The target is a DUF6285 domain-containing protein from a Chloroflexota bacterium, possibly one domain of a larger chain. Its site is a mostly helical surface, with nonpolar side chains bordered by charged helix ends and loops.

Target sequence: MAEQHGALDGLDGVELLRIASETLMEQVGPAVPGDRRYELLMANNAIGIASRELEAGEGPGRAALARLEALYGESPTDDDWRGRLSELTARFAADIRSGAFDEGPRRDAALAHVREATLDAVRVGNPRYLQRRGIE

Starting design, a 93-residue minibinder: MSEAKKLAKKFFKKEEEFKKLADEYEKKKDDPNDLSEEEKRLARRAKWAKELFKLFDSPEFEDDFYGATDELGLKLGLRGFKPFILVFLAIFD

Predicted starting complex, target first:
Amino acid sequence: MAEQHGALDGLDGVELLRIASETLMEQVGPAVPGDRRYELLMANNAIGIASRELEAGEGPGRAALARLEALYGESPTDDDWRGRLSELTARFAADIRSGAFDEGPRRDAALAHVREATLDAVRVGNPRYLQRRGIE
Amino acid sequence: MSEAKKLAKKFFKKEEEFKKLADEYEKKKDDPNDLSEEEKRLARRAKWAKELFKLFDSPEFEDDFYGATDELGLKLGLRGFKPFILVFLAIFD
């Protein structure tokens, strides 16, 4: 019979951070003096960012790699996808600097890649920005 | 000065330079033969960067970044926009 430990291990960090946030805001927060409330909110913001980063896992990075592979006509990567992402990101940055995407058939795909990579990062770092902009 | 403050200052300085360049491009776009080759290159770059910047040219972005007054606020606020900021700076470095 297969063990189920991996499923629980995959979410332990997120659940611990949720507990930390709730305990901090609900139990500690009411006792925090008004002149320290900013630090309390920022600590809780950092917990939220960490939790969403864990939940996102490899998803944003693998999506970014897939977009770059399509942009450059490269085959999908099965091994060391982080290394390949780093390589193609460096190439992409160099091609932006040289003007390779200023015009031409790859211009829209290059813009879309940066937009999607940024939206993935904002979903982790500041999802309320997207809500306030009406984007999500 | 922290890394977050250094990055924010560099981005805002380049954003101001970008806005000026984009405005100059709009004034000259109807007569491209009056532009040197370097001016043409910069104009294409400014037009490309303007399209990229649309996600962040908003009061909400200004509130999140220009409203941050200390190291902690900037460090957390920049995190979600870092991929854009780094690509934008690469365009103009």

The binder meets the site mainly through its second and fourth helices. Structures and effects on binding are all computed, with no experiment behind them. Each variant is built on the best design so far, called the parent sequence. Mutations are always in the binder, and the residues they touch belong to the target.

The first variant combines G80A and F84I in the fourth helix, where Gly80 makes a backbone hydrogen bond with Val122 and Phe84 rests on Thr118. Its predicted bond with the target is stronger than the starting design's, and both mutations are kept. Ala80 retains the hydrogen bond and adds packing against Gly125, while Ile84 stays on Thr118 and hydrogen-bonds to it through its backbone. Alanine may steady the helix and fill a small gap, though either mutation could be responsible.

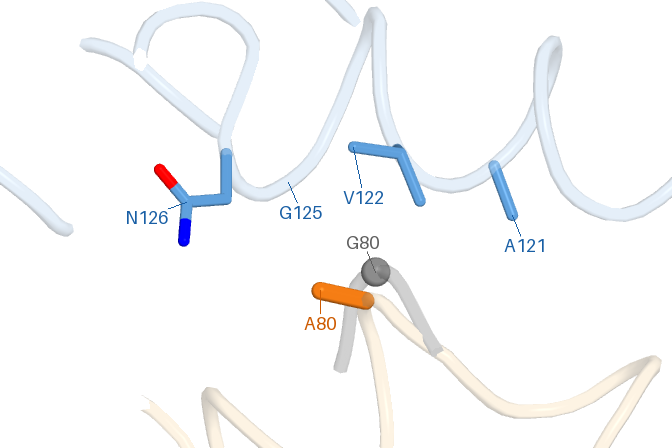
G80A beside target Ala121, Val122, Gly125 and Asn126, with the old side chain gray, the new one orange and the target's residues blue. In every panel, a dashed line is a polar contact in that particular model; the text goes by what most predictions agree on, which may be fewer bonds.

G73E replaces a fourth-helix glycine that only grazes Tyr38 and Met42. It yields a binder predicted to grip the target more firmly than the parent sequence, and is carried forward. Glu73 hydrogen-bonds to Tyr38 and lies against Met42, so the gain plausibly comes from reaching groups that glycine cannot.

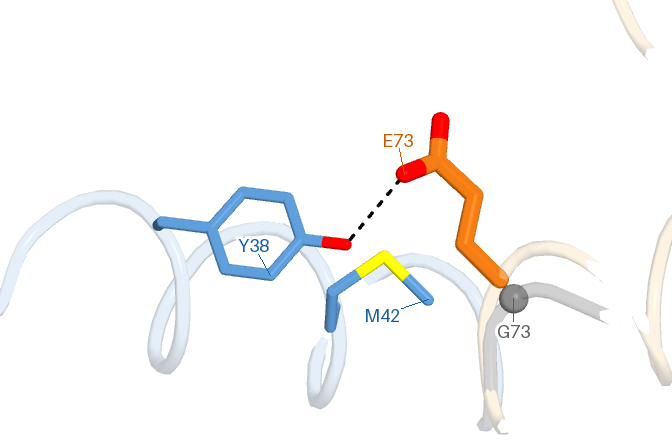
G73E with target Tyr38 and Met42.

A80L and V87L enlarge Ala80, which sits against Val122 and Gly125, and Val87, which contacts Ile96 and Val114. The predicted binding outcome is a large loss, and the parent sequence stands. The variant has no reliably modelled complex. Crowding is a reasonable guess, especially where position 80 approaches the target's backbone, but the two leucines are not tested separately.

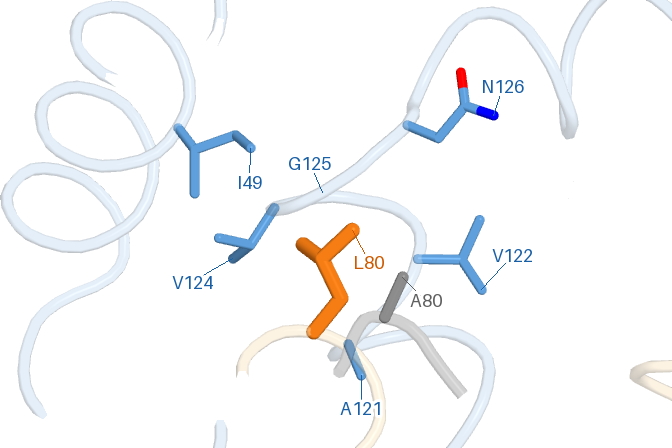
A80L with target Ile49, Ala121, Val122, Val124, Gly125 and Asn126.

L52R changes a second-helix leucine that lies against Leu111, Val114 and Arg115. The variant's predicted affinity sinks far below that of the parent sequence, so Leu52 stays. No dependable binding arrangement emerges. Arginine would put a charge on a nonpolar patch, next to an arginine of the target, which probably explains the loss.

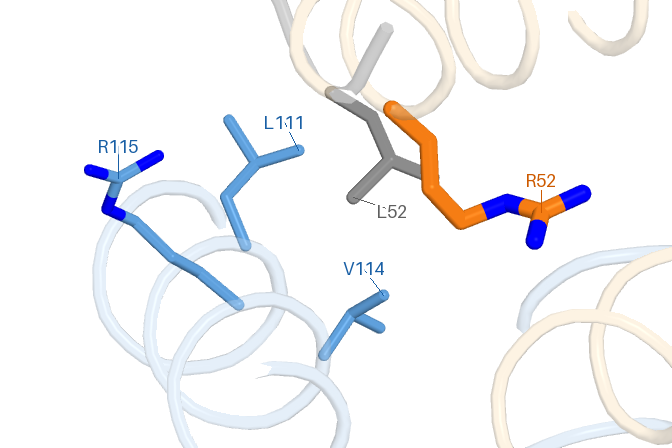
L52R with target Leu111, Val114 and Arg115.

The next variant carries W48F, T69E and I91L. Trp48, in the second helix, hydrogen-bonds to the backbone of Phe101 and Arg107 and contacts Arg107, Ala110 and Leu111. The loop residue Thr69 hydrogen-bonds to Tyr38, and Ile91, in the fourth helix, touches Ile96. It would seem that these mutations leave predicted affinity higher, and all three are adopted. Phe48 nestles among Ile96, Phe101, Asp102, Arg107 and Leu111, Glu69 only brushes Tyr38, and Leu91 stays on Ile96. A better fit of the smaller ring may outweigh the lost hydrogen bonds, although no mutation is isolated.

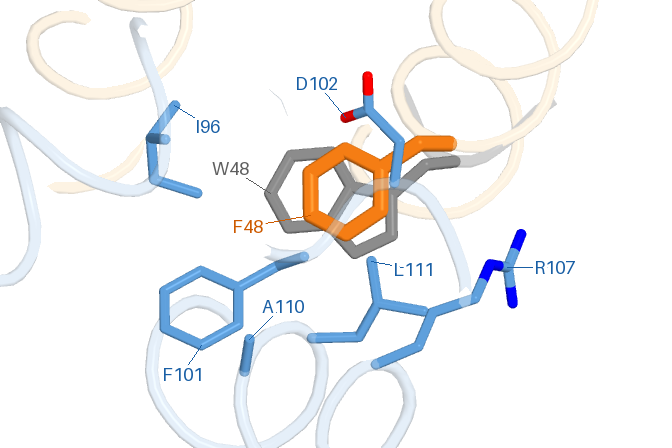
W48F with target Ile96, Phe101, Asp102, Arg107, Ala110 and Leu111.

D70S and L72A shorten Asp70, a loop residue that packs against and hydrogen-bonds to Tyr38, and Leu72, which rests on Met42. In this variant the modelled bond with the target is about as strong as in the parent sequence, which is retained. Ser70 preserves both interactions, while Ala72 nearly loses touch with Met42, suggesting that this contact contributes little.

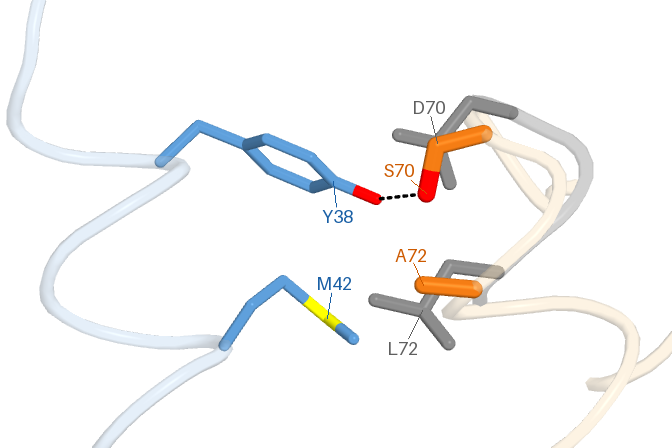
D70S and L72A with target Tyr38 and Met42.

E51W and R79N replace Glu51, which lies on Leu111 from the second helix, and Arg79, which forms a salt bridge with Glu53 from the fourth. The resulting binder is expected to grip far less firmly than the parent sequence and is dropped. It cannot be placed on the target with confidence. The bulk of tryptophan, the loss of the salt bridge, or both could be the cause.

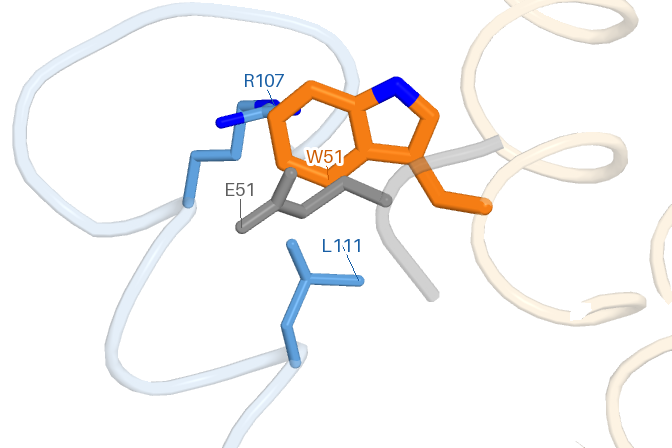
E51W with target Arg107 and Leu111.

D70S is next tried alone, again changing the aspartate on Tyr38. Against the parent sequence the computed outcome is a wash, and the mutation is not kept. Serine makes the same contacts, so the charge appears dispensable. The result also implies that L72A was roughly neutral in the earlier pair.

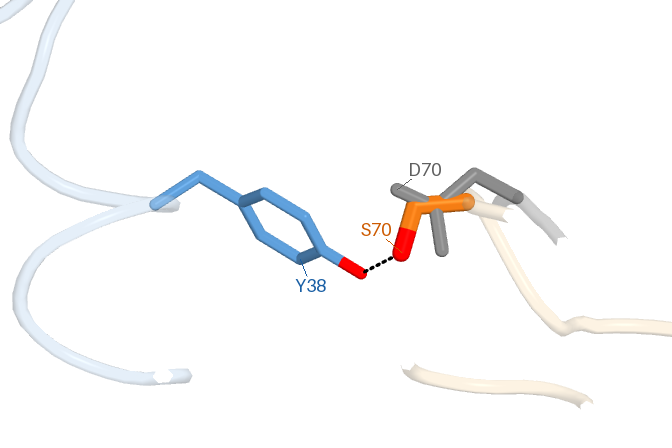
D70S with target Tyr38.

P83M and I84V alter neighbors in the fourth helix. Pro83 sits against Ala117, Thr118 and Ala121, and Ile84 has its packing and backbone hydrogen bond with Thr118. The variant's predicted affinity falls below that of the parent sequence, and it is set aside. Met83 touches Phe92, Val114 and Ala117, and Val84 touches Val114. Both leave Thr118, and the binder's Ala80 loses its hydrogen bond with Val122, which suggests that the helix has slipped.

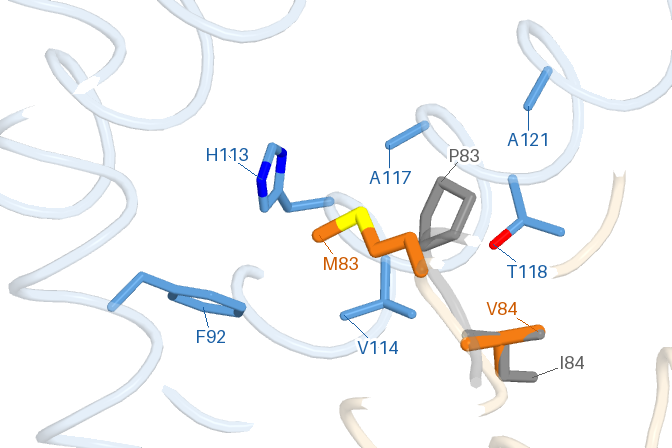
P83M and I84V with target Phe92, His113, Val114, Ala117, Thr118 and Ala121.

E15L changes a first-helix residue with no steady target contact, while V87A trims the valine against Ile96 and Val114. The pair appears to leave computed affinity higher, and it joins the parent sequence. Leu15 also stays clear of the target, Ala87 touches only Val114, and the binder's Phe48 loses Ile96. These contacts do not explain the gain. Alanine may ease a tight fit, or Leu15 may help the binder's own fold.

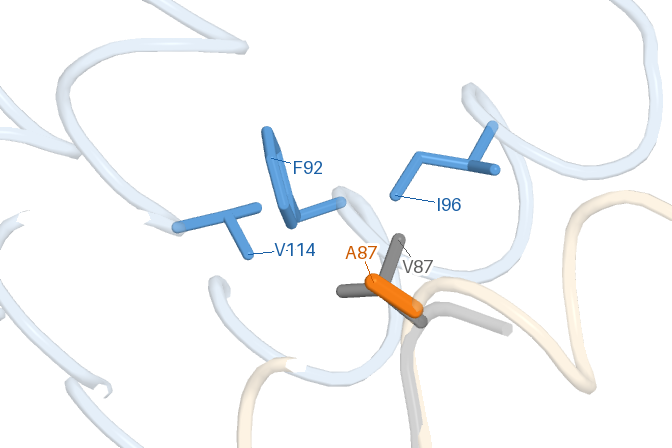
V87A with target Phe92, Ile96 and Val114.

F81L and A87V replace the fourth-helix ring lying on Val122 and Tyr129 and restore valine where Ala87 touches Val114. In this variant the predicted bond is weaker than in the parent sequence, and neither mutation is kept. Val87 regains Ile96, but Leu81 has no lasting target contact, and hydrogen bonds from the binder's Ala80 to Val122 and Ser58 to Arg133 disappear. Losing the aromatic packing is a likely cause, though the returning valine may share the cost.

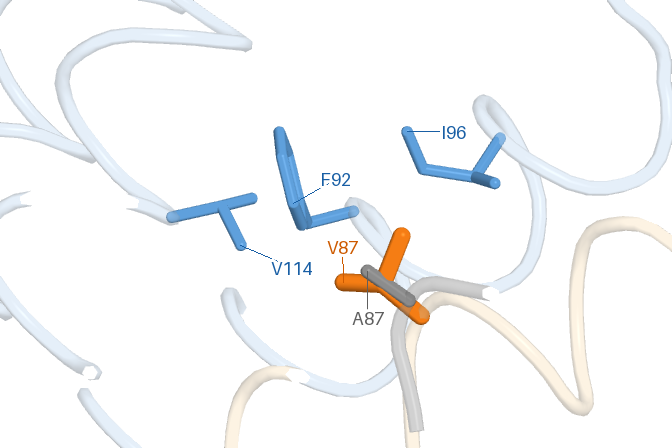
A87V with target Phe92, Ile96 and Val114.

L7K and L76M change Leu7, in the first helix and away from the target, and Leu76, which rests on Ile49 from the fourth. They yield a binder modelled to hold less firmly than the parent sequence, so both leucines remain. Met76 trades Ile49 for Met42, Asn45 and Ala46, and touching more residues need not mean fitting better. Lys7 makes no steady contact but could disturb the binder's fold.

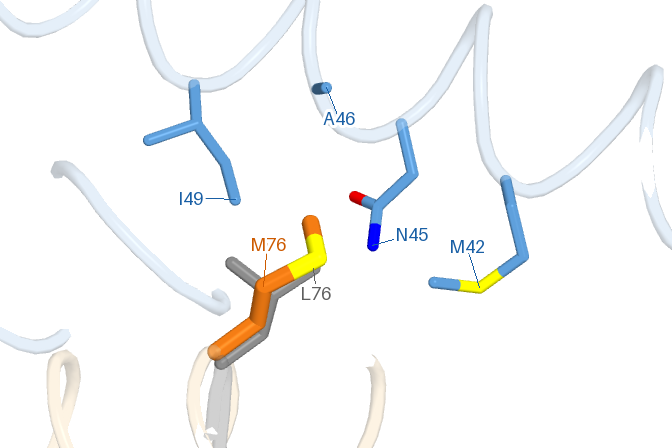
L76M with target Met42, Asn45, Ala46 and Ile49.

E60M and R79I remove the charges of Glu60, which lies along Tyr129, Arg132 and Arg133 from the third helix, and Arg79, the partner of Glu53. The predicted outcome relative to the parent sequence is a loss, and the variant is discarded. Met60 keeps the same neighbors, but Ile79 merely skims Ala121. The binder's Ser58 also loses its hydrogen bonds to Tyr129 and Arg133, and its Arg45 loses one to Arg97. Poorer charge pairing at either mutated position may be responsible.

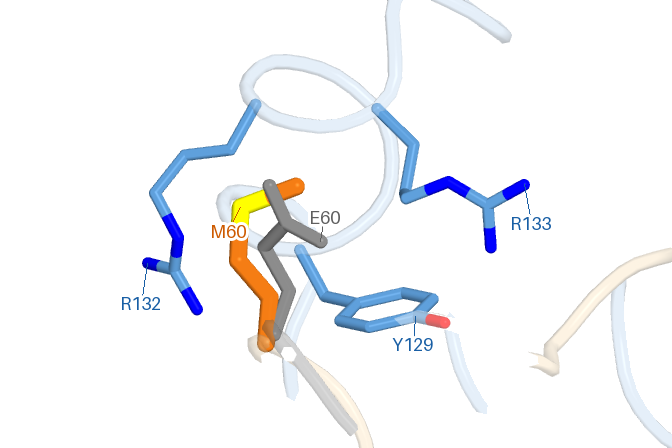
E60M with target Tyr129, Arg132 and Arg133.

E51A shortens Glu51, which by now forms a salt bridge with Arg107 as well as touching Leu111. Predicted affinity stays about level with the parent sequence, which keeps its glutamate. Ala51 still reaches Leu111, so the salt bridge seems to add little, perhaps because water competes for both charges.

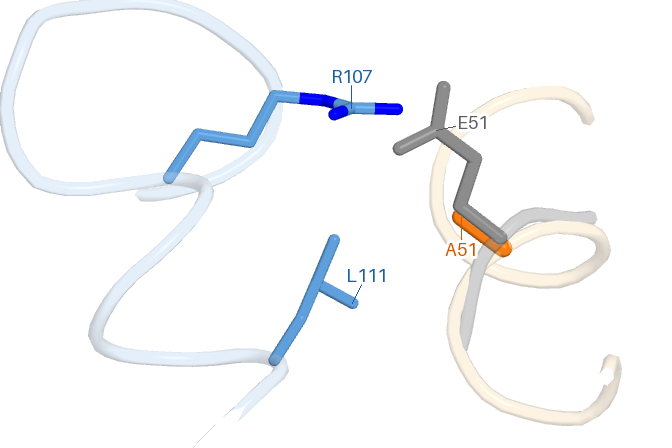
E51A with target Arg107 and Leu111.

D70S returns on the current parent sequence, where Asp70 still engages Tyr38. It seems to leave modelled affinity about where it was, and is not adopted. Ser70 again holds the hydrogen bond, and added packing by the binder's Glu73 on Tyr38 and Met42 brings no clear benefit.

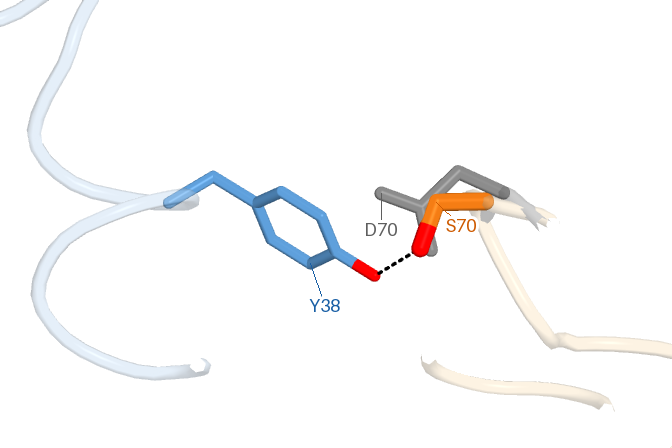
D70S with target Tyr38.

E60K and L76Q reverse the charge beside Tyr129, Arg132 and Arg133 and make the residue on Ile49 polar. In this variant the computed bond with the target is weaker, so the parent sequence is unchanged. Lys60 keeps only Arg132, placing like charges together, while Gln76 stays on Ile49 and hydrogen-bonds to Asn45. Repulsion is a plausible cause, but glutamine may also suit a nonpolar neighbor poorly.

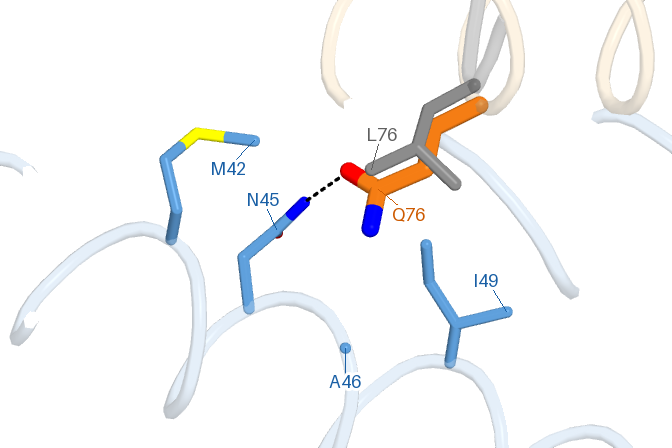
L76Q with target Met42, Asn45, Ala46 and Ile49.

E51Q, P83Y and D93S change Glu51 on Arg107 and Leu111, Pro83 on Ala117, Thr118 and Ala121, and the terminal Asp93, which hardly reaches Arg97. This binder is predicted to grip less firmly than the parent sequence and is not taken forward. Gln51 loses the salt bridge, Tyr83 loses Thr118, and Ser93 remains marginal. Since E51A gave up that bridge without clear cost, the bulky tyrosine is the likeliest cause, though it is not isolated.

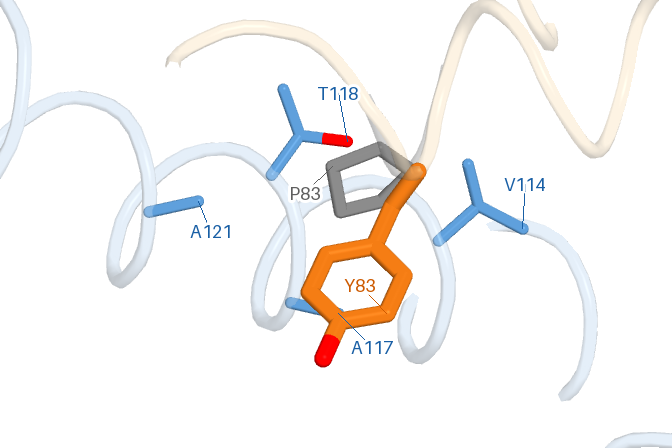
P83Y with target Val114, Ala117, Thr118 and Ala121.

The best design overall carries E15L, W48F, T69E, G73E, G80A, F84I, V87A and I91L. It is predicted to bind far better than the starting design, with a confidently modelled interface.

Final sequence: MSEAKKLAKKFFKKLEEFKKLADEYEKKKDDPNDLSEEEKRLARRAKFAKELFKLFDSPEFEDDFYGAEDELELKLGLRAFKPIILAFLALFD

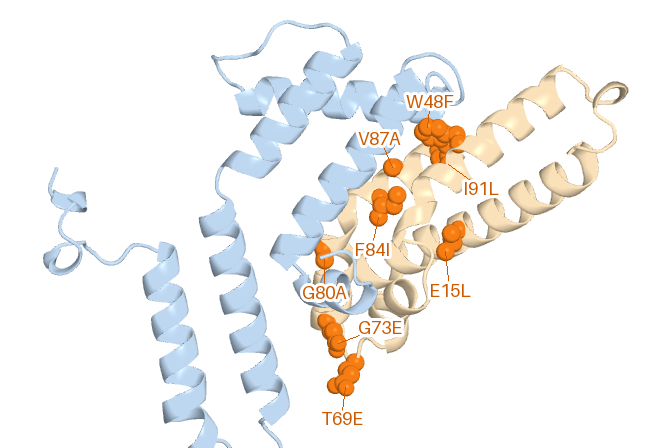
The whole final complex, with the target pale blue, the binder pale orange and side chains that differ from the start as orange spheres.

The predictions favor a closely fitted nonpolar center. The binder's Phe48, Leu52, Ile84 and Leu91 cover the target's Ile96, Phe101, Leu111, Val114 and Thr118, its Phe81 lies on Val122 and Tyr129, and its Leu76 meets Ile49. Compact residues are preferred at binder positions 80, 83 and 87, where the fourth helix runs close to the target.

Around that center, the favored design offers polar partners: Glu73 for the target's Tyr38, Arg79 for its Glu53, and Glu60 beside its Arg132 and Arg133. The binder's Arg44, Arg45 and Asp64 also pair with Glu103, Asp102 and Arg132 respectively, but are never varied. Binder positions 51, 70 and 72 tolerate smaller side chains.

The clearest thing to avoid is arginine at binder position 52. The predictions also argue against bulk at 80, 83 and 87, a positive charge at 60, and replacing Leu76, Arg79 or Phe81, though these warnings rest on variants with more than one mutation.